# Nanobody substitutions against a Micrococcales substrate-binding domain-containing protein

Target sequence: MTVLRGDFTRASGRRAAEELLAAGVPAALIAANDQMALGALDVLRGAGIRVPDDVLVTGFDGIEAAALSQPPLTTIRQPMIDLGRAAVQVLARRLENAEADPVVARLPLQILLRESSQRPV

Starting nanobody sequence: EVQLQASGGGLVQAGGSLRLSCAASGRTFNRYGMAWFRQAPGKEREFVTAINWSDGSTSYTDSVKGRFTISRDNAKNTVYLEMNSLKPEDTAVYYCATRQRVLDPGGLRPRIETYWGQGTQVTVSS

Co-folded model of the target and the binder:
């Protein structure tokens, strides 16, 4: 399992995947975001490496392009509006009641499971 | 075992062209395809281009796009690299490679092993 390193752009995902082709392709690639994952898919496809059969690929963000890729990309959606809302609610509770107990907010993560990480046994 | 024979290197002036070839023999690789890598003196081996045998798609590193073209002759189990508009920074030993699935002894997941041919020297003078 290898984490793709880059600057969150598709081009950096392509470059990271090219380096893995030279060094050896792992069983799974975890990209920091969907754009990098899509760049890796482009490179792997051109090199004849099958996703998910040869390597699993996952991203993060849940962008629309991730559903339309070949194969469709497994990713994680975290709604930014919900994150901001929860942070404001925690802050407001603390401002109104400085002696209140700490609040642990669990924000929803939605796993969008797609073909890029699902291999038949 | 697969055997890879790369050829076609040489000395060429900047702006010139070369055609590299890589013939595969022995046990036939499946439909993973073949790739070209290069290694300049003092640098790590880097990816140049690859071709997917199944759908014919290709991948090129950015520095060679528009100048290099990979192709395959299925009848000869050979890939070619047409290199045009060559630059001094293209000077390197060029390697062809193929990839095969290998299962780890205790693992259930495949991994990709790369098998390398001998290199061919490309030298681009200014």
């Amino acid at each position: 399992m290898t984490v793709l390193r880059g600057d969150f752009t598709r081009a950096s995902g392509r470059r990271a995947a090219e380096e893995l082709l030279a060094a050896g392709v792992p069983a799974a690639l975890i990209a920091a975001n969907d754009q990098m994952a899509l760049g890796a898919l482009d490179v792997l496809r051109g090199a004849g490496i099958r996703v998910p059969d040869d390597v699993l690929v996952t991203g993060f963000d849940g962008i629309e392009a991730a559903a339309l890729s070949q194969p469709p990309l497994t990713t994680i959606r975290q709604p930014m509006i919900d994150l901001g809302r929860a942070a404001v609610q925690v802050l407001a509770r603390r401002l109104e009641n400085a002696e209140a107990d700490p609040v642990v907010a669990r924000l929803p993560l939605q796993i969008l499971l797609r073909e890029s990480s699902q291999r038949p046994v | 075992e697969v055997q890879l024979q790369a050829s076609g290197g040489g000395l060429v002036q900047a702006g010139g062209s070369l055609r590299l070839s890589c013939a595969a023999s022995g046990r036939t690789f499946n439909r993973y395809g073949m790739a070209w890598f290069r290694q300049a003196p003092g640098k790590e081996r880097e990816f140049v281009t690859a071709i997917n045998w199944s759908d014919g798609s290709t991948s090129y590193t950015d520095s060679v796009k528009g100048r290099f073209t990979i192709s395959r002759d299925n009848a000869k189990n050979t890939v070619y690299l047409e290199m045009n508009s060559l630059k001094p920074e293209d000077t390197a030993v060029y390697y062809c490679a193929t990839r095969q699935r290998v299962l780890d002894p205790g693992g259930l997941r495949p991994r990709i092993e790369t098998y390398w041919g001998q290199g061919t020297q490309v030298t681009v003078s200014s």

The site on this substrate-binding domain-containing protein comprised two helical segments, R14–A22 and V43–A47, and loop residues including V25, G48–R50, D53, D54 and R119. The nanobody's framework covered the first segment, CDR2 met the second, and CDR1 and CDR3 reached the loops. Residues are numbered sequentially along each chain, without an antibody numbering scheme.

All structures and binding changes were computed, and none was measured experimentally. Each variant was made from, and compared with, the best design so far, termed the baseline.

## N52V

N52V, in CDR2, was predicted to be strongly deleterious. The asparagine had hydrogen-bonded to the backbone of target R45, made a main-chain hydrogen bond with G46, and packed against G46 and G48. The variant could not be placed reliably, perhaps because valine has no polar group to offer the exposed backbone at this helix end.

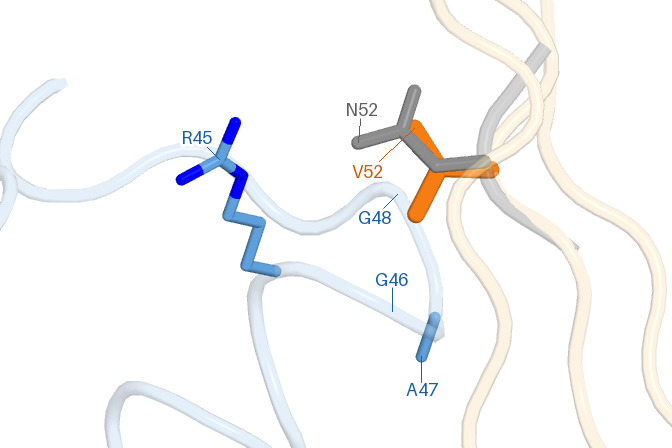
N52V overlaid on the baseline pose near target R45–G48, with the old side chain gray, the new one orange and target residues blue. These views use one predicted model apiece and draw its polar contacts as dashes; only those that persist from model to model count as bonds in the text.

## A50Y/N52S

Computed binding fell sharply with A50Y/N52S, both in CDR2. Binder A50 had rested on target A47, and no dependable pose remained. Tyrosine may have been too bulky there, or serine too short to replace the asparagine's hydrogen bond; the pair did not separate these possibilities.

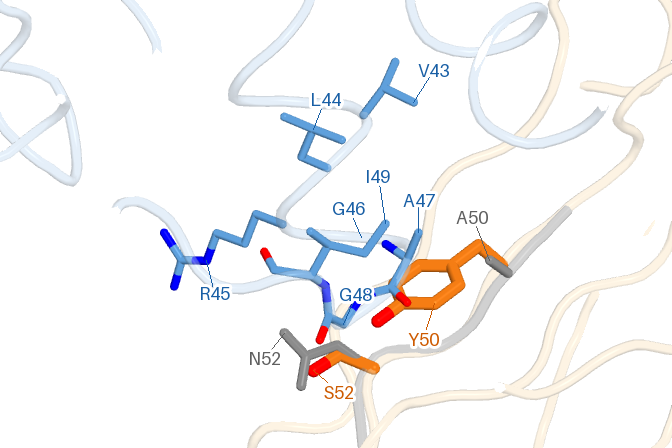
A50Y/N52S overlaid on the baseline pose beside target V43–I49.

## R99V

The CDR3 substitution R99V was predicted to stabilize the complex greatly and became the baseline. Valine gave up the arginine's hydrogen bond to the backbone of target A47 but still packed against I49. Binder T114 gained a hydrogen bond to the target L21 backbone, and binder W116 settled against A22. A compact nonpolar residue plausibly suited this hydrophobic patch better than a long, charged one.

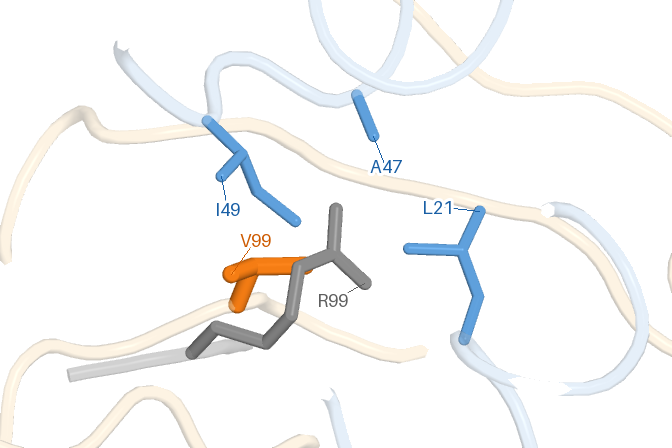
R99V with target L21, A47 and I49.

## A50P/R101I

A50P/R101I, spanning CDR2 and CDR3, was expected to hurt considerably. Binder A50 had contacted target A47, while R101 only grazed D54 in this baseline. The nanobody adopted a different pose, with P50 on target M80 and I101 against F60, Q78, L83 and L107, its backbone hydrogen-bonded to Q78. These contacts belonged to another surface and revealed little about either substitution at the original site.

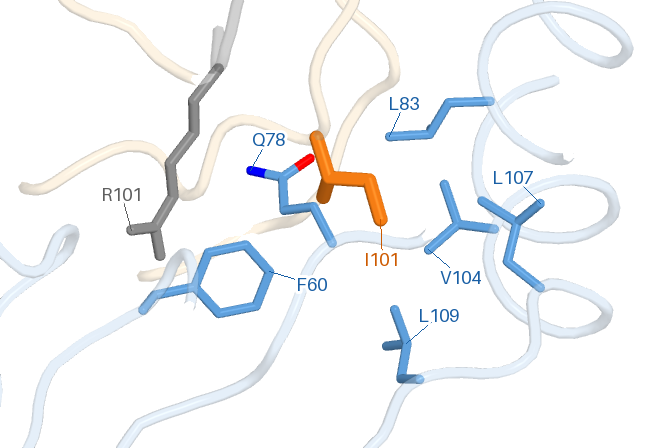
R101I among target F60, Q78, L83 and L107, with the earlier binder overlaid on the variant's pose.

## S57G/I112F

Combining S57G in CDR2 with I112F in CDR3 was predicted to destabilize the complex severely. Binder S57 had packed on target R45 and hydrogen-bonded to its backbone, while I112 lay against V25, I49 and D54. The variant's placement was uncertain. Loss of the hydroxyl, crowding by the aromatic ring, or both could have been responsible.

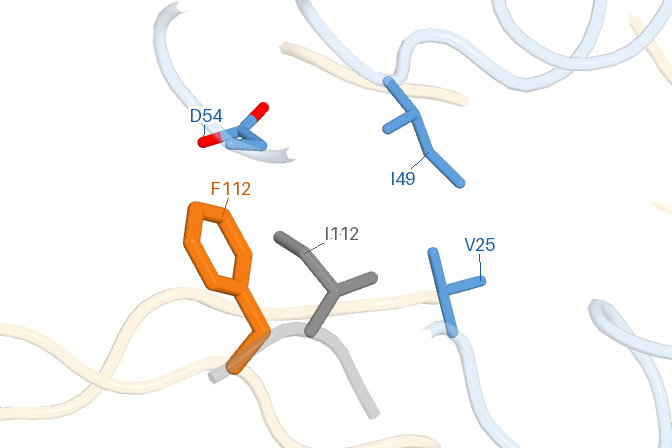
I112F overlaid on the baseline pose near target V25, I49 and D54.

## I112K

I112K alone also lowered computed binding steeply. Lysine stayed against target D54 without forming a salt bridge and lost the isoleucine's packing on V25 and I49. The contacts of binder T114 and W116 disappeared too. The position appeared to need hydrophobic character despite the nearby acid.

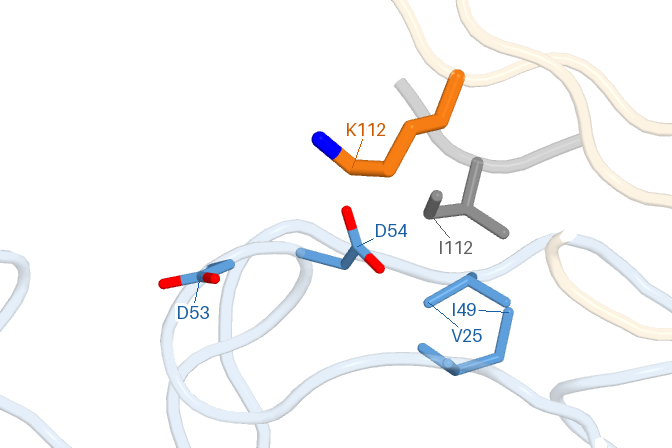
I112K with target V25, I49, D53 and D54.

## Y32R/V99L

Y32R/V99L, in CDR1 and CDR3, was predicted to be beneficial and was carried forward. The tyrosine had packed on target G48 and D54 and hydrogen-bonded to D54. Arginine instead formed a salt bridge with D54 and lay against target R50, despite their like charges. Leucine exchanged valine's packing on I49 for marginal contact with L21 and A47, and binder T114 lost its hydrogen bond. The salt bridge offered a plausible explanation, although this variant isolated neither substitution.

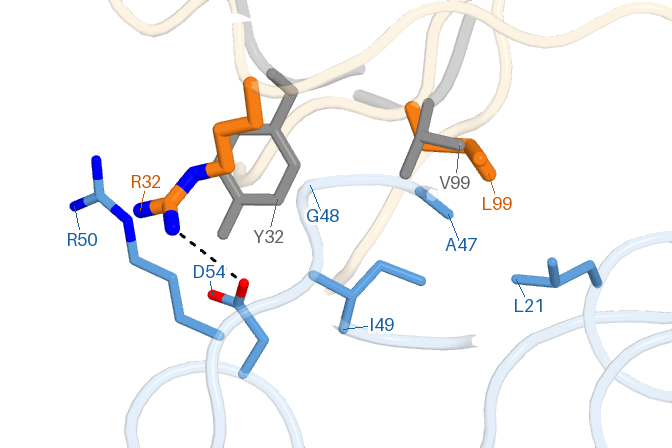
Y32R/V99L with target L21, A47–R50 and D54.

## Q100H

Computed binding rose with Q100H, which entered the baseline. Neither side chain at this CDR3 position contacted the target consistently. Elsewhere, binder R32 gained packing on target D54 and P110 on R119, while N52 lost its packing on G46. The effect may have been indirect, through the conformation of the loop.

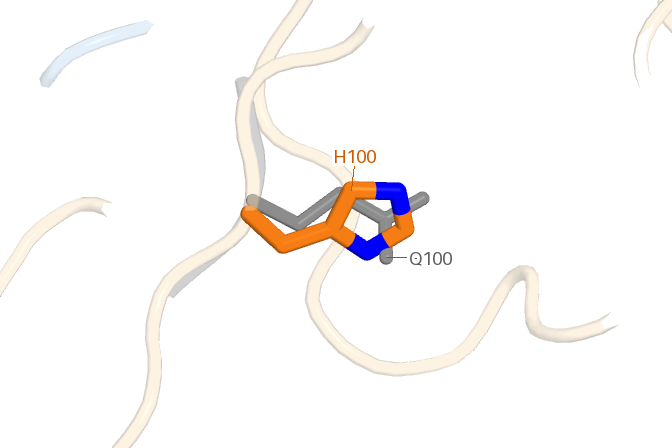
Q100H, with no target residue near enough to be drawn.

## R32N/R101F

The R32N/R101F variant was predicted to be highly deleterious. Both binder arginines had formed salt bridges with target D54, and R32 had also packed on G48, R50 and D54. No credible pose emerged, consistent with the aspartate having lost both of its charged partners.

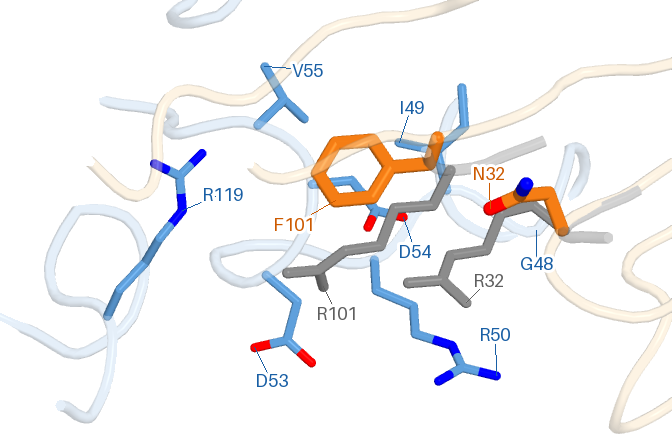
R32N/R101F overlaid on the baseline pose near target G48–R50, D53, D54 and R119.

## R32N

By itself, R32N was expected to hurt, though less than the pair. The short, neutral asparagine only brushed target A47 and G48, losing the salt bridge and the arginine's packing; binder N52 regained contact with G46. The milder penalty suggested that R101F had added to the preceding loss.

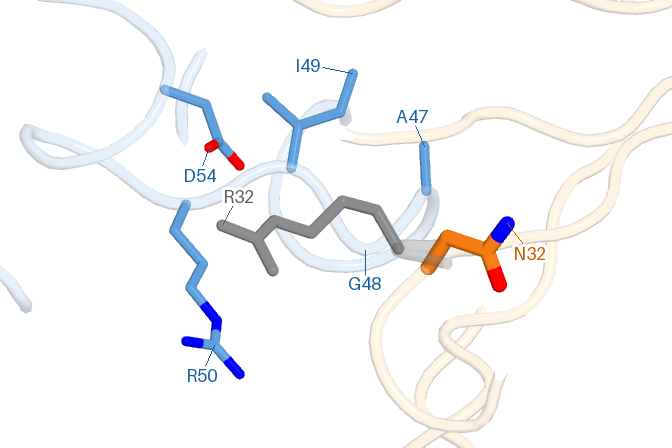
R32N with target A47–R50 and D54.

## S57N

S57N was predicted to be neutral and was not retained. Serine and asparagine alike made only glancing contact with target R45 and G46. The salt bridge from binder D55 to target R45 disappeared without evident cost, suggesting that it was dispensable here.

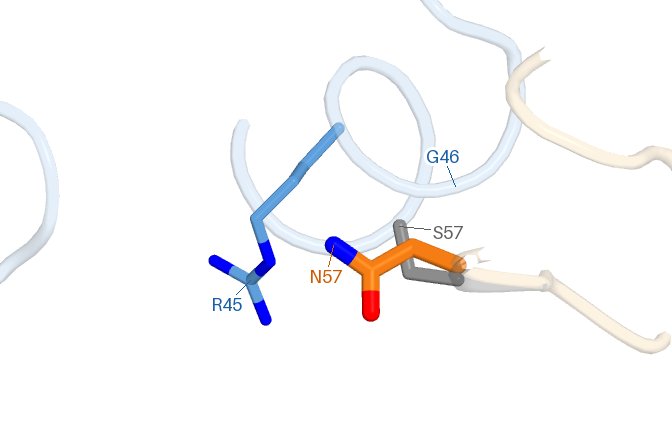
S57N beside target R45 and G46.

## R32Y/A50V

A large drop in computed binding accompanied R32Y/A50V. Tyrosine packed on target G48, I49 and D54, replacing the salt bridge with a hydrogen bond, while valine contacted G46 as well as A47. Binder I51 lost its main-chain hydrogen bond to G46, D55 its salt bridge, and P110 its contact with R119. Binder R101 came near the like-charged target R50, and the T114 and W116 contacts returned. Since earlier baselines had accommodated tyrosine, valine may have displaced CDR2, but its effect was not isolated.

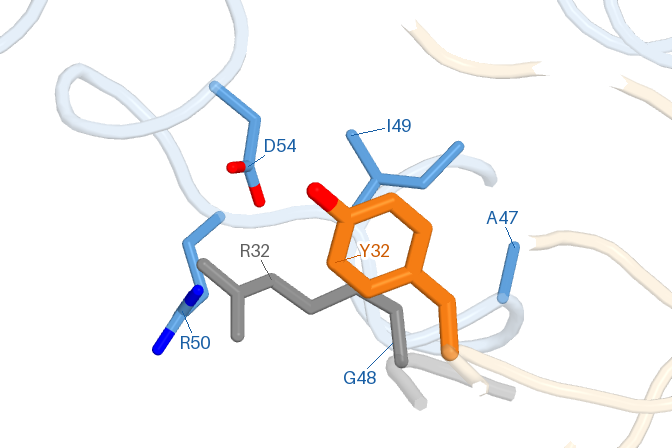
R32Y with target A47–R50 and D54.

## I51Q

The CDR2 substitution I51Q was predicted to destabilize the complex. Both residues made the same main-chain hydrogen bond to target G46, so the contacts did not explain the result. Isoleucine may instead have supported the nanobody's own structure.

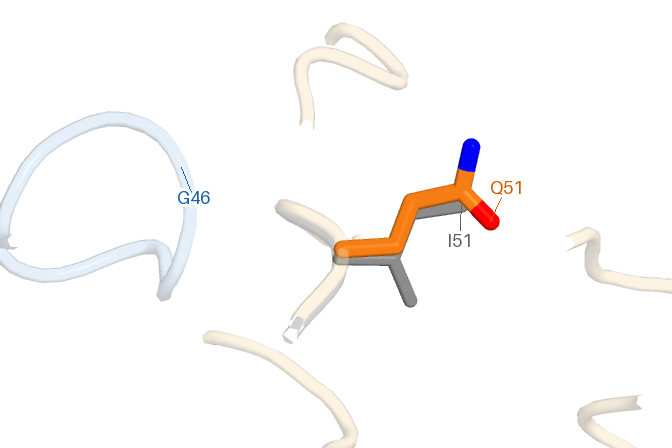
I51Q beside target G46.

## R32E

Reversing the charge with R32E reduced computed binding. Glutamate kept the packing on target G48 and formed a salt bridge with R50, but placed a negative charge beside D54. Binder P110 lost contact with target R119, which the like-charged binder R109 now approached. Pairing with D54 therefore seemed more valuable than pairing with R50.

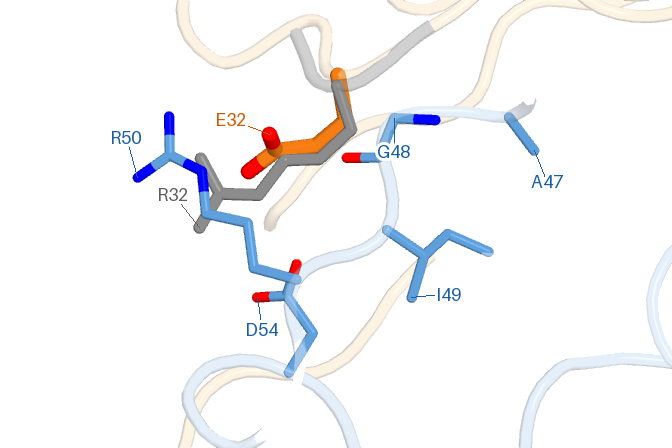
R32E with target A47–R50 and D54.

## T58L

T58L, in CDR2, was expected to hurt. Threonine and leucine both scarcely reached target G46. Binder R32 traded its packing on G48 and D54 for a hydrogen bond to the G48 backbone, while N52 and S57 gained packing on G46 and R45, respectively. These mixed shifts gave no clear cause.

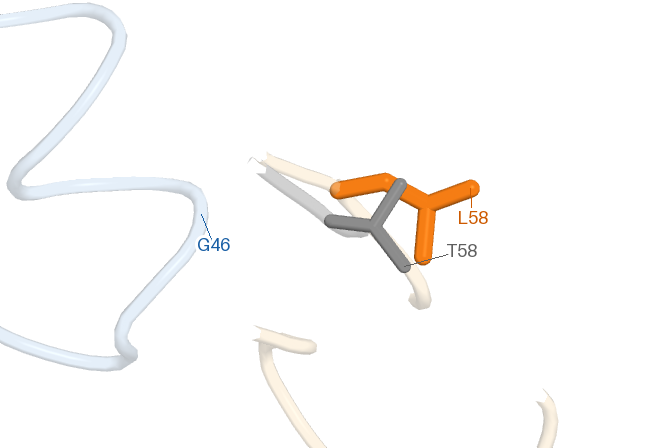
T58L beside target G46.

## N52H

N52H was predicted to destabilize the complex substantially. Histidine still packed on target G48 and hydrogen-bonded to R50, but the asparagine's bonds to the R45 and G46 backbone were lost. The returning contacts of binder T114 and W116 did not compensate. Polarity alone was apparently insufficient without asparagine's size and geometry.

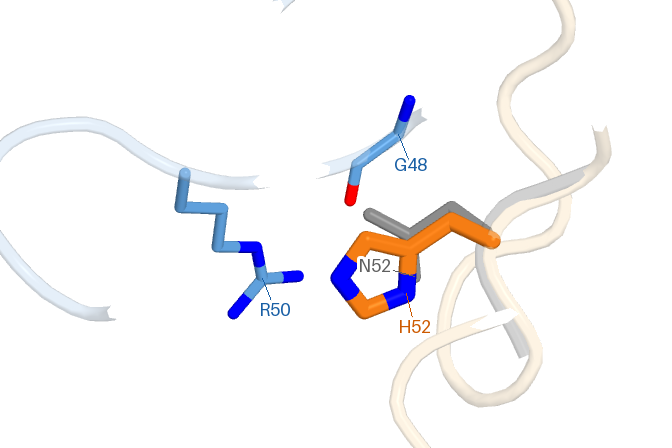
N52H near target G48 and R50, with the earlier binder overlaid on the variant's pose.

## The final design

The best design carried Y32R/R99L/Q100H relative to the start. Its computed binding was far stronger, and its interface was modelled with confidence.

Final nanobody sequence: EVQLQASGGGLVQAGGSLRLSCAASGRTFNRRGMAWFRQAPGKEREFVTAINWSDGSTSYTDSVKGRFTISRDNAKNTVYLEMNSLKPEDTAVYYCATLHRVLDPGGLRPRIETYWGQGTQVTVSS

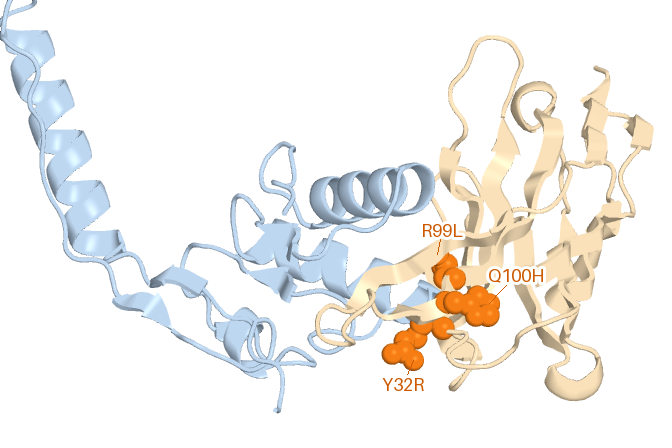
The final complex, with the target pale blue, the binder pale orange and side chains differing from the start as orange spheres.

## What the predictions favor at this site

The predictions favored asparagine at binder position 52, where CDR2 hydrogen-bonded to the target backbone at R45 and G46. Every variant replacing it fared much worse, as did every variant replacing the small binder A50, although the latter was never changed alone. Binder I51 and T58 were also best preserved, whereas position 57 tolerated asparagine.

Target D54 was best served by arginines at binder positions 32 and 101, with the more direct evidence at 32, where asparagine and glutamate were both inferior. The nonpolar surface around target L21, V25 and I49 favored isoleucine at binder 112 and an aliphatic residue at 99, with positive charge to be avoided at either. Histidine at binder 100 was expected to help without a steady contact of its own.

Framework F37 and F47 covered target E18, L21 and A22, while binder T61 and D62 paired with target E18 and R14; none of these positions was varied. Overall, the predictions favored an intact CDR2 backbone fit, positive charge at target D54 and aliphatic side chains over the neighboring hydrophobic patch.